# Editing a minibinder against a nuclear transport factor 2 family protein

The target is a nuclear transport factor 2 family protein from Pseudomonadota.

Target sequence: MMSKWRWLLTTICAGCSGLLLAAEPDWQAQLRAQADRWDKAIVARQATEIEANMSEDFRQIDSAGGTRDGQAFLVAILDPKLQIDPYTVEDFDIRRYGDVALLSGRTQMTGHYDGAAFSSHYRYIDVYALQDGQWRVVSVQITPVRE

Starting sequence of the 94-residue binder: EEDKEEEEEADEELFQAFLFHLRTFSDLLAEAKKKKKLGKKFSKKLESAFKKLDKVYKKLKKRWEKGLSPKVKAQFSFASDFYFMYISDYEKLQ

Predicted starting complex, target first:
């Protein structure tokens, strides 16, 4: 299956030329690219890349109010019954408060679980913290978007 | 040690039953979404599949409170996301 993500990587490089007139901070561009790589690693099921982005005390809060630690999250994402289609983020927003950054957006995710199709529309917030000179995601949370 | 191994096997069997009923319900739900109207026979079939799924979900939830094995706990947590998505879709059909 030809991935939209290869095309996006090429587009990102081309889009940088258009930003020569805009004052985007280096930390913001770096973190945006890091978050994009994490999303792609999740779709591609690259366990080492997924885990490397996560803090040791990572926690997910799901749409039902339950929690998963980093190990439970990895087990879930790497479940062989799960197939996530490539997805994009709408309404992306990034804000920084010292050593903490808040990344948010809206995703229409599709895929299959145990052969059954699913569709999920949610707004997320991913909280990143700067730890020893490296951004790591420490908390993720999703809220279903009511249709 | 023997009790722990026996409990882990029972937890895994219960989770496999959950996956079976989750798939059965999701297949019927997908079929329901394609219909202009469900009809009484199909509606009863869909409701029956929901009740069987709900029963196993509640058993696993109760086991969770009493100490579900770590492997099954993680798997059930993730599979529950789909359970809630399908329930939401089912409620929209009512």
């Amino acid at each position: 299956m030809m991935s939209k993500w290869r095309w996006l990587l090429t587009t990102i490089c081309a889009g940088c030329s258009g930003l020569l007139l805009a004052a985007e901070p280096d930390w913001q561009a770096q973190l945006r690219a890091q978050a994009d790589r994490w999303d792609k690693a999740i779709v591609a099921r690259q366990a080492t890349e997924i885990e490397a982005n996560m803090s040791e005390d990572f926690r997910q809060i799901d749409s039902a109010g339950g929690t998963r630690d980093g190990q439970a999250f990895l087990v879930a994402i790497l479940d062989p019954k799960l197939q996530i289609d490539p997805y994009t983020v709408e309404d992306f927003d990034i804000r920084r408060y010292g050593d903490v950054a808040l990344l948010s957006g809206r995703t229409q995710m599709t895929g299959h679980y145990d052969g059954a199709a699913f569709s999920s529309h949610y707004r997320y917030i991913d909280v990143y913290a700067l730890q020893d000179g490296q951004w790591r995601v420490v908390s993720v949370q999703i809220t279903p978007v009511r249709e | 040690e023997e009790d722990k191994e026996e409990e882990e096997e029972a937890d895994e069997e219960l989770f496999q039953a959950f996956l079976f009923h989750l798939r059965t319900f999701s297949d019927l739900l997908a079929e329901a979404k394609k219909k202009k109207k469900l009809g009484k026979k199909f509606s009863k079939k869909l409701e029956s599949a929901f009740k069987k799924l709900d029963k196993v979900y509640k058993k696993l939830k109760k086991r969770w409170e009493k100490g579900l094995s770590p492997k099954v706990k993680a798997q059930f947590s993730f599979a529950s996301d789909f359970y809630f998505m399908y329930i939401s879709d089912y409620e929209k059909l009512q």

All structures and binding effects described here come from computation, not from measurement.

## Round 1: L22F and M85V

Binder Leu22, in helix 1, rests against target Tyr113, while binder Met85, in helix 3, lies on target Phe118 and Ser120. With both edits, the predicted result is a loss of binding relative to the starting design.

The variant has no reliable placement on the target, and both edits are dropped. Phenylalanine adds bulk and valine shortens reach, but either change could be responsible.

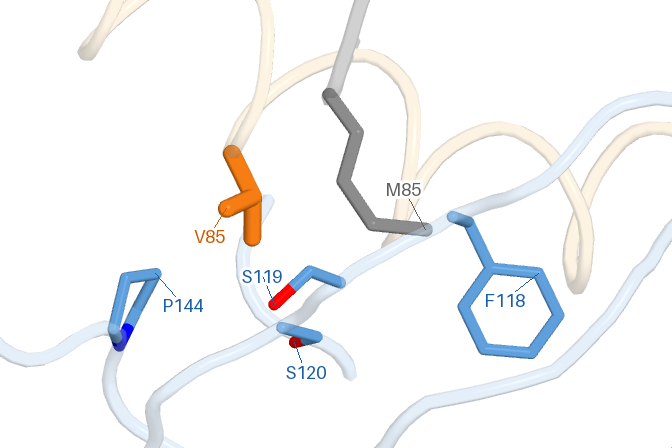
M85V beside target Phe118, Ser119, Ser120 and Pro144, with the old side chain gray, the new one orange and target residues blue. The close-ups each come from a single predicted structure, whose polar contacts are dashed; only those that persist from model to model count as bonds in the text.

## Round 2: F78W

Binder Phe78, in helix 3, sits among target Ala76, Asp79, Leu82 and Tyr113. What F78W does, in the prediction, is reduce binding.

No dependable bound structure emerges. Tryptophan's double ring may be too large for this space, so phenylalanine stays.

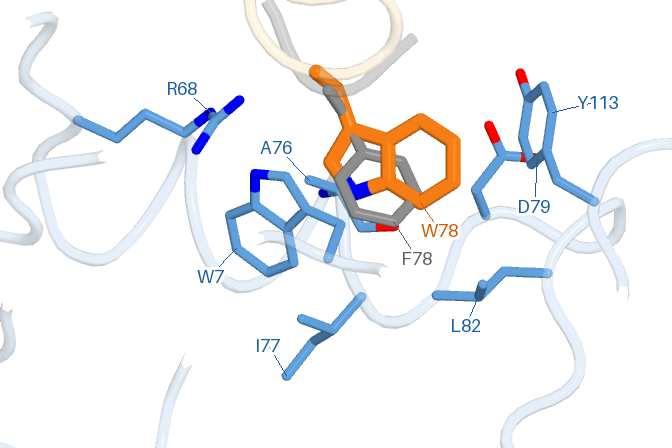
F78W with nearby target residues, including Ala76, Asp79, Leu82 and Tyr113.

## Round 3: A79Y

Binder Ala79, also in helix 3, sets its methyl group against target Tyr113. The computed outcome of A79Y is a less stable complex.

The binder's position becomes uncertain, and the edit is discarded. Where a methyl group already reaches the target, there is probably little room for an aromatic ring.

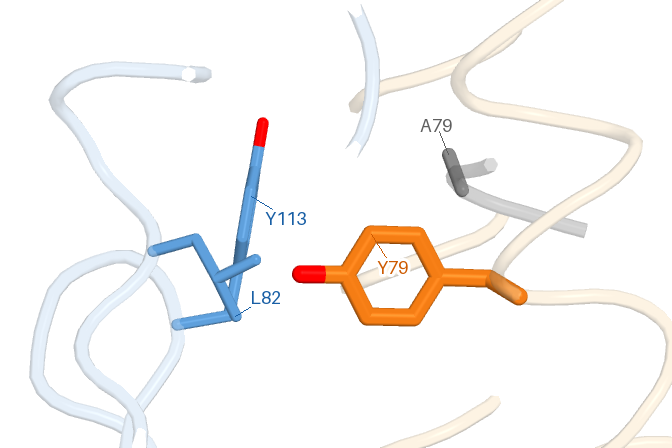
A79Y near target Leu82 and Tyr113.

## Round 4: F82L

Binder Phe82, in helix 3, contacts the rings of target Tyr113 and Phe118. For F82L, predicted binding falls below that of the best design so far, still the starting sequence.

With no trustworthy arrangement to inspect, the reason is a guess: leucine is hydrophobic too, but may not match the fit of a flat phenyl ring. Phe82 is kept.

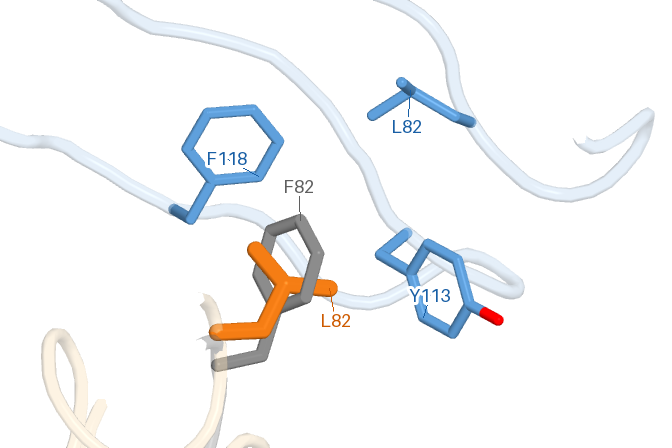
F82L beside target Leu82, Tyr113 and Phe118.

## Round 5: R23E

Binder Arg23, in helix 1, hydrogen-bonds to the backbone of target Asp114 and leans on Gly115, both in a loop. R23E is expected to weaken binding.

The variant does not dock convincingly and is set aside. Glutamate's side chain cannot donate a hydrogen bond as arginine's does, and its negative charge may be unwelcome near target Asp114.

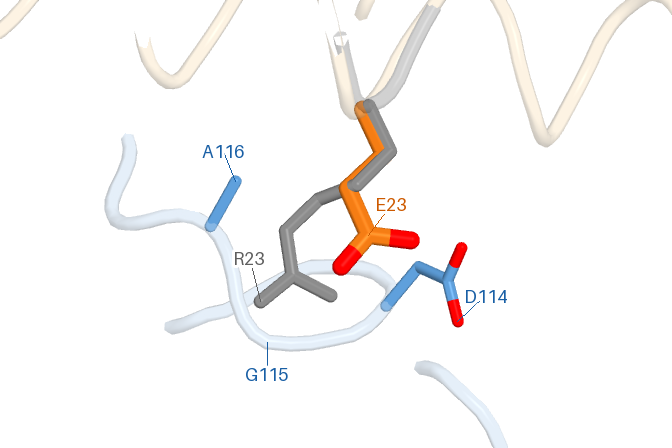
R23E, laid onto the earlier design's pose, near target Asp114, Gly115 and Ala116.

## Round 6: L22K

Binder Leu22, which contacts target Tyr113, now changes on its own. The modelled effect of L22K is to destabilize the complex.

No clear binding mode is found, and leucine stays. Lysine brings a charge to a hydrophobic contact, where shedding water is likely to be costly.

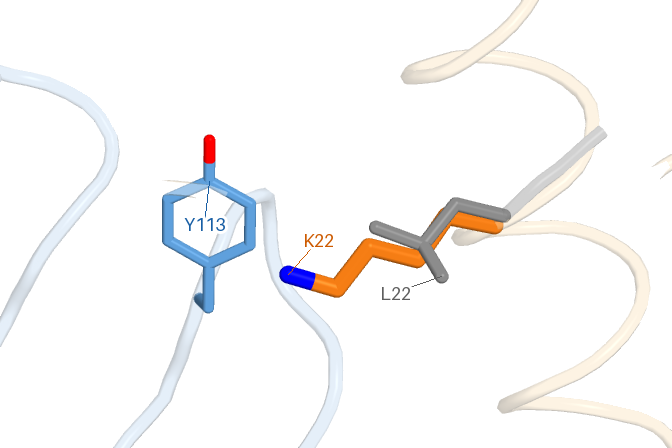
L22K, laid onto the earlier design's pose, beside target Tyr113.

## Round 7: L22V

The same binder leucine against target Tyr113 becomes valine. Predicted binding is again a loss relative to the best design so far.

The placement is unreliable, and the edit is dropped. Valine is shorter and less suited to helices, so hydrophobicity alone seems insufficient. Leucine's shape may matter for the contact, the binder's own fold, or both.

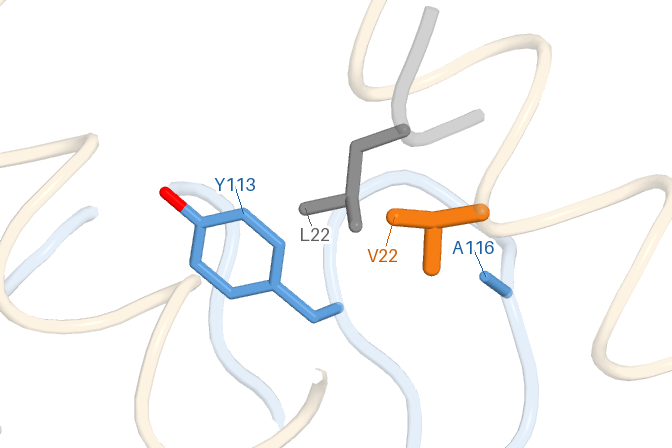
L22V near target Tyr113 and Ala116.

## Round 8: R23K

Binder Arg23, which touches target Gly115 and bonds to the Asp114 backbone, becomes lysine. What R23K does is leave predicted binding about where it was.

Lys23 keeps the hydrogen bond but loses the Gly115 contact. Alongside R23E, this suggests that a long, positively charged donor is what counts. With no clear gain, arginine remains.

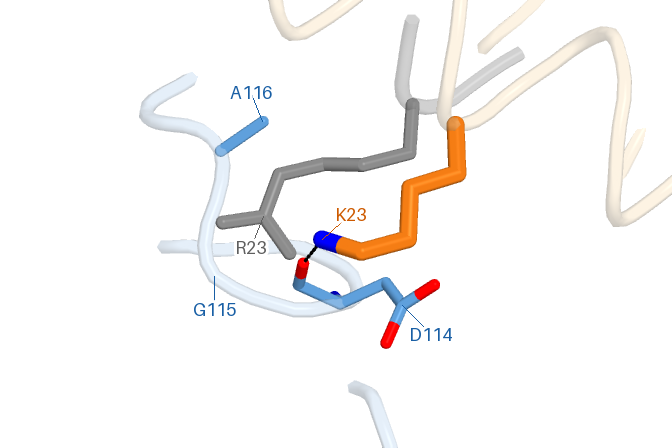
R23K beside target Asp114, Gly115 and Ala116.

## Round 9: D81A

Binder Asp81, in helix 3, forms a salt bridge with target Arg68 but also lies near the like charge of target Asp62. The computed outcome of D81A is a destabilized complex.

The variant has no well-defined position on the target and is discarded. Alanine removes attraction and repulsion together, and the attraction appears to matter more.

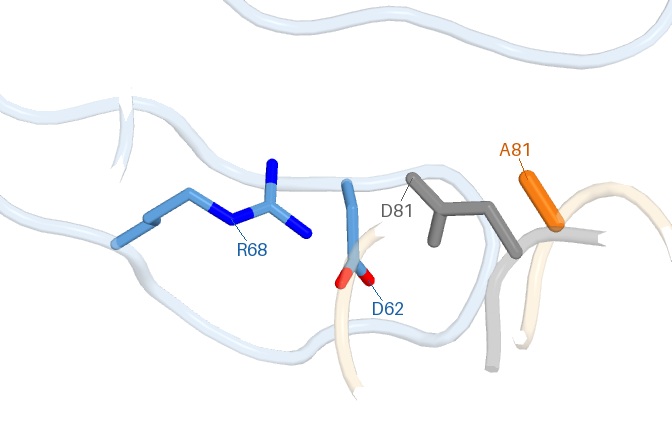
D81A near target Asp62 and Arg68.

## Round 10: D81E

Binder Asp81, near target Asp62 and paired with Arg68, now grows by one methylene group. Here the prediction is a gain in binding over the best design so far.

Glu81 keeps the salt bridge and now packs against Asp62, although their like charges remain close. Elsewhere, binder Tyr86 gains a hydrogen bond to the backbone of target Ala117. The longer side chain may let the acid meet Arg68 while the helix sits more comfortably. D81E is carried forward.

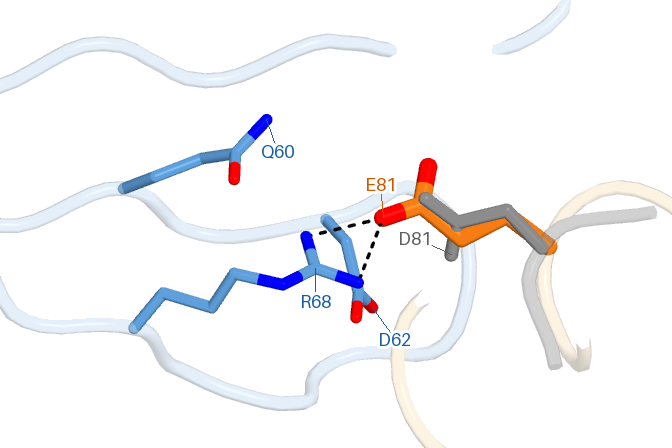
D81E with target Gln60, Asp62 and Arg68.

## Round 11: F82W

In the updated design, binder Phe82 nestles against target Leu82, Tyr113 and Phe118. F82W reduces predicted binding by a large margin.

No credible bound structure remains, and Phe82 is retained. Since both smaller leucine and larger tryptophan fare worse, this site seems closely matched to phenylalanine's size and shape.

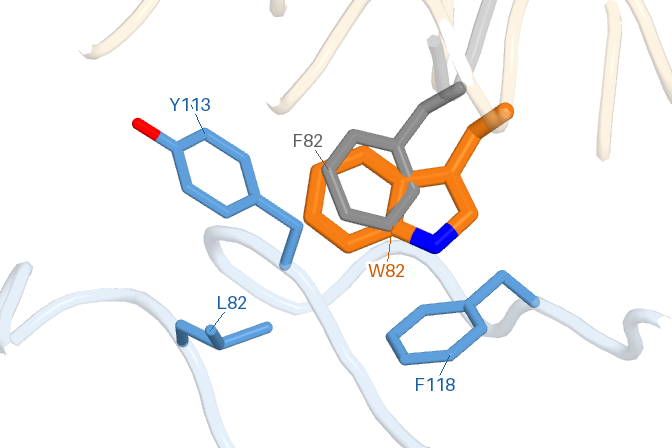
F82W among target Leu82, Tyr113 and Phe118.

## Round 12: F15R

Binder Phe15, in helix 1, only grazes target Tyr113. In the model, F15R makes the complex less stable.

Arg15 makes no lasting target contact. Binder Ala74 gains a contact with target Ala72, but binder Met85 loses target Phe118, and the bond from binder Tyr86 to target Ala117 disappears. These distant changes suggest that Phe15 helps position the helices, though the contacts do not show how. The edit is dropped.

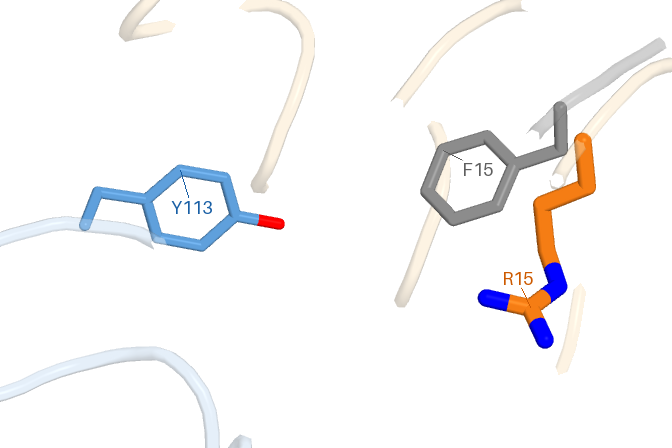
F15R near target Tyr113.

## Round 13: D27L and A74N

Binder Asp27, in helix 1, has no consistent target contact, and binder Ala74, in helix 3, just brushes target Val75. Together, D27L and A74N give a predicted gain over the best design so far.

Leu27 also lacks a consistent contact. Asn74 hydrogen-bonds to target Arg68 and to the backbone of Ala72, against which it also packs. Binder Ser77 gains a hydrogen bond to target Asp62. An amide can both donate and accept hydrogen bonds, which plausibly suits this polar patch, but neither edit is tested alone, so the credit cannot be divided. Both are carried forward.

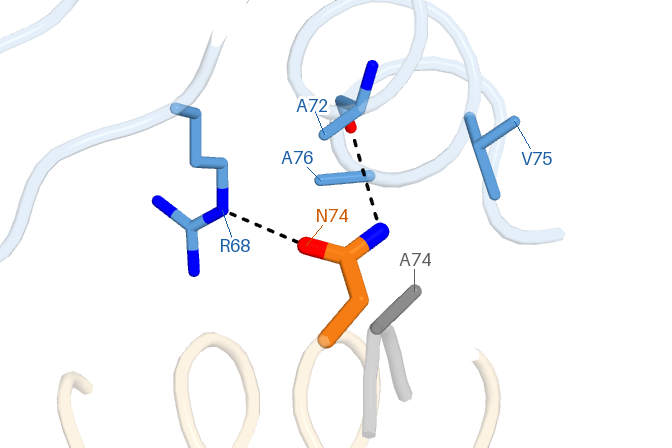
A74N beside target Arg68, Ala72, Val75 and Ala76.

## Round 14: M85L

Binder Met85 lies on Phe118 and Ser120, along a target strand. What M85L does, as modelled, is boost binding.

Leu85 keeps the same partners, and binder Leu27 now reaches target Ala116. Leucine may cover the strand with less flexibility to lose than methionine, while keeping reach that valine lacks. That last comparison is tentative, because M85V came with L22F. M85L is kept.

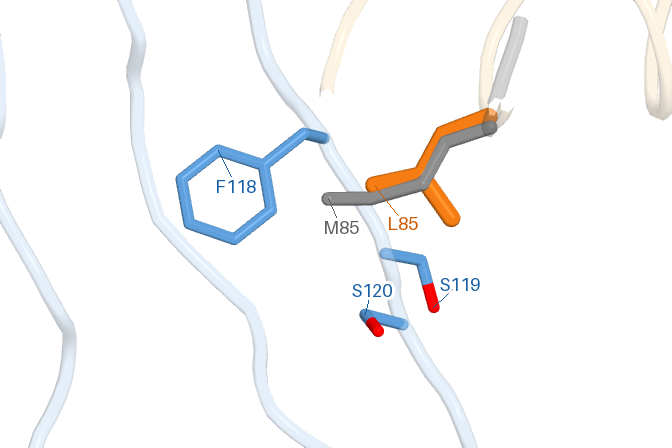
M85L against target Phe118, Ser119 and Ser120.

## Round 15: F78L

Binder Phe78 now touches target Arg68, Ala76, Leu82 and Tyr113. The computed outcome of F78L is a more stable complex.

Leu78 contacts target Asp79 and Tyr113, and binder Glu81 gains a hydrogen bond to target Ser63. Meanwhile, binder Leu22 loses target Tyr113, binder Leu27 loses target Ala116, and binder Asn74 loses its bond to target Arg68. A tally of contacts therefore does not explain the gain. Taken with F78W, it suggests that less bulk here lets helix 3 settle better. F78L is carried forward.

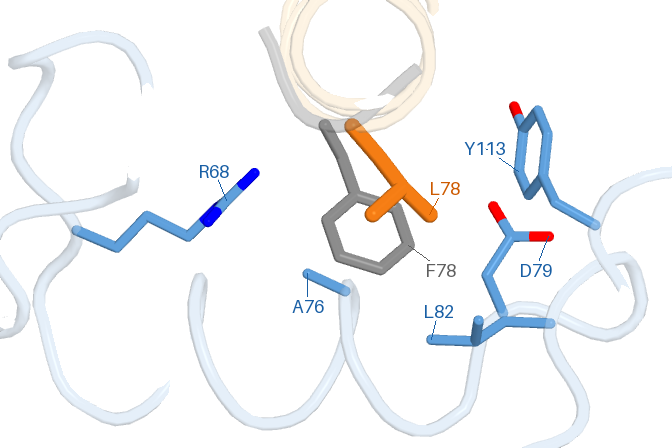
F78L with target Arg68, Ala76, Asp79, Leu82 and Tyr113.

## The final design

The best design overall combines D27L, A74N, F78L, D81E and M85L. Its predicted binding is far better than that of the starting design, and its interface is modelled with confidence.

Final sequence: EEDKEEEEEADEELFQAFLFHLRTFSLLLAEAKKKKKLGKKFSKKLESAFKKLDKVYKKLKKRWEKGLSPKVKNQFSLASEFYFLYISDYEKLQ

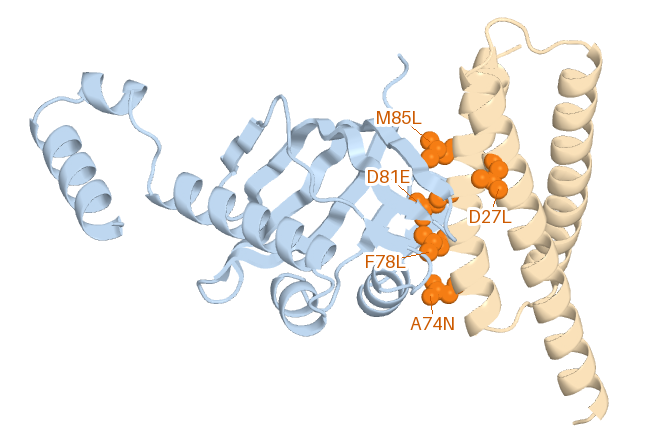
The whole final complex, with the target pale blue, the binder pale orange and side chains that differ from the start as orange spheres.

## What this target wants from a binder

The predictions favor a closely fitted hydrophobic surface around target Tyr113 and Phe118. Binder Leu19, Leu78, Ala79 and Phe82 all meet Tyr113, while Phe82 and Leu85 cover Phe118. Among the side chains tried, the preferences are leucine at binder positions 78 and 85, alanine at 79 and phenylalanine at 82. Binder Leu19, which also touches target Lys81, and binder Phe84, against target Ala64, are never varied.

Around this patch, the predictions favor complementary polar groups. Binder position 81 wants an acid, preferably glutamate, to pair with target Arg68 and hydrogen-bond to Ser63. Binder Ser77 also bonds to Arg68. Binder position 23 wants a positive donor, arginine or lysine, for the backbone of target Asp114. Leu27 and Asn74 are supported only as a pair, and neither is a main contact in the final model.

The predictions argue against larger rings at binder positions 78, 79 and 82, leucine at 82, an acid at 23 and removal of the acid at 81. They also favor keeping binder Phe15 and Leu22, whose tested replacements fare worse even though neither is among the final design's main contacts.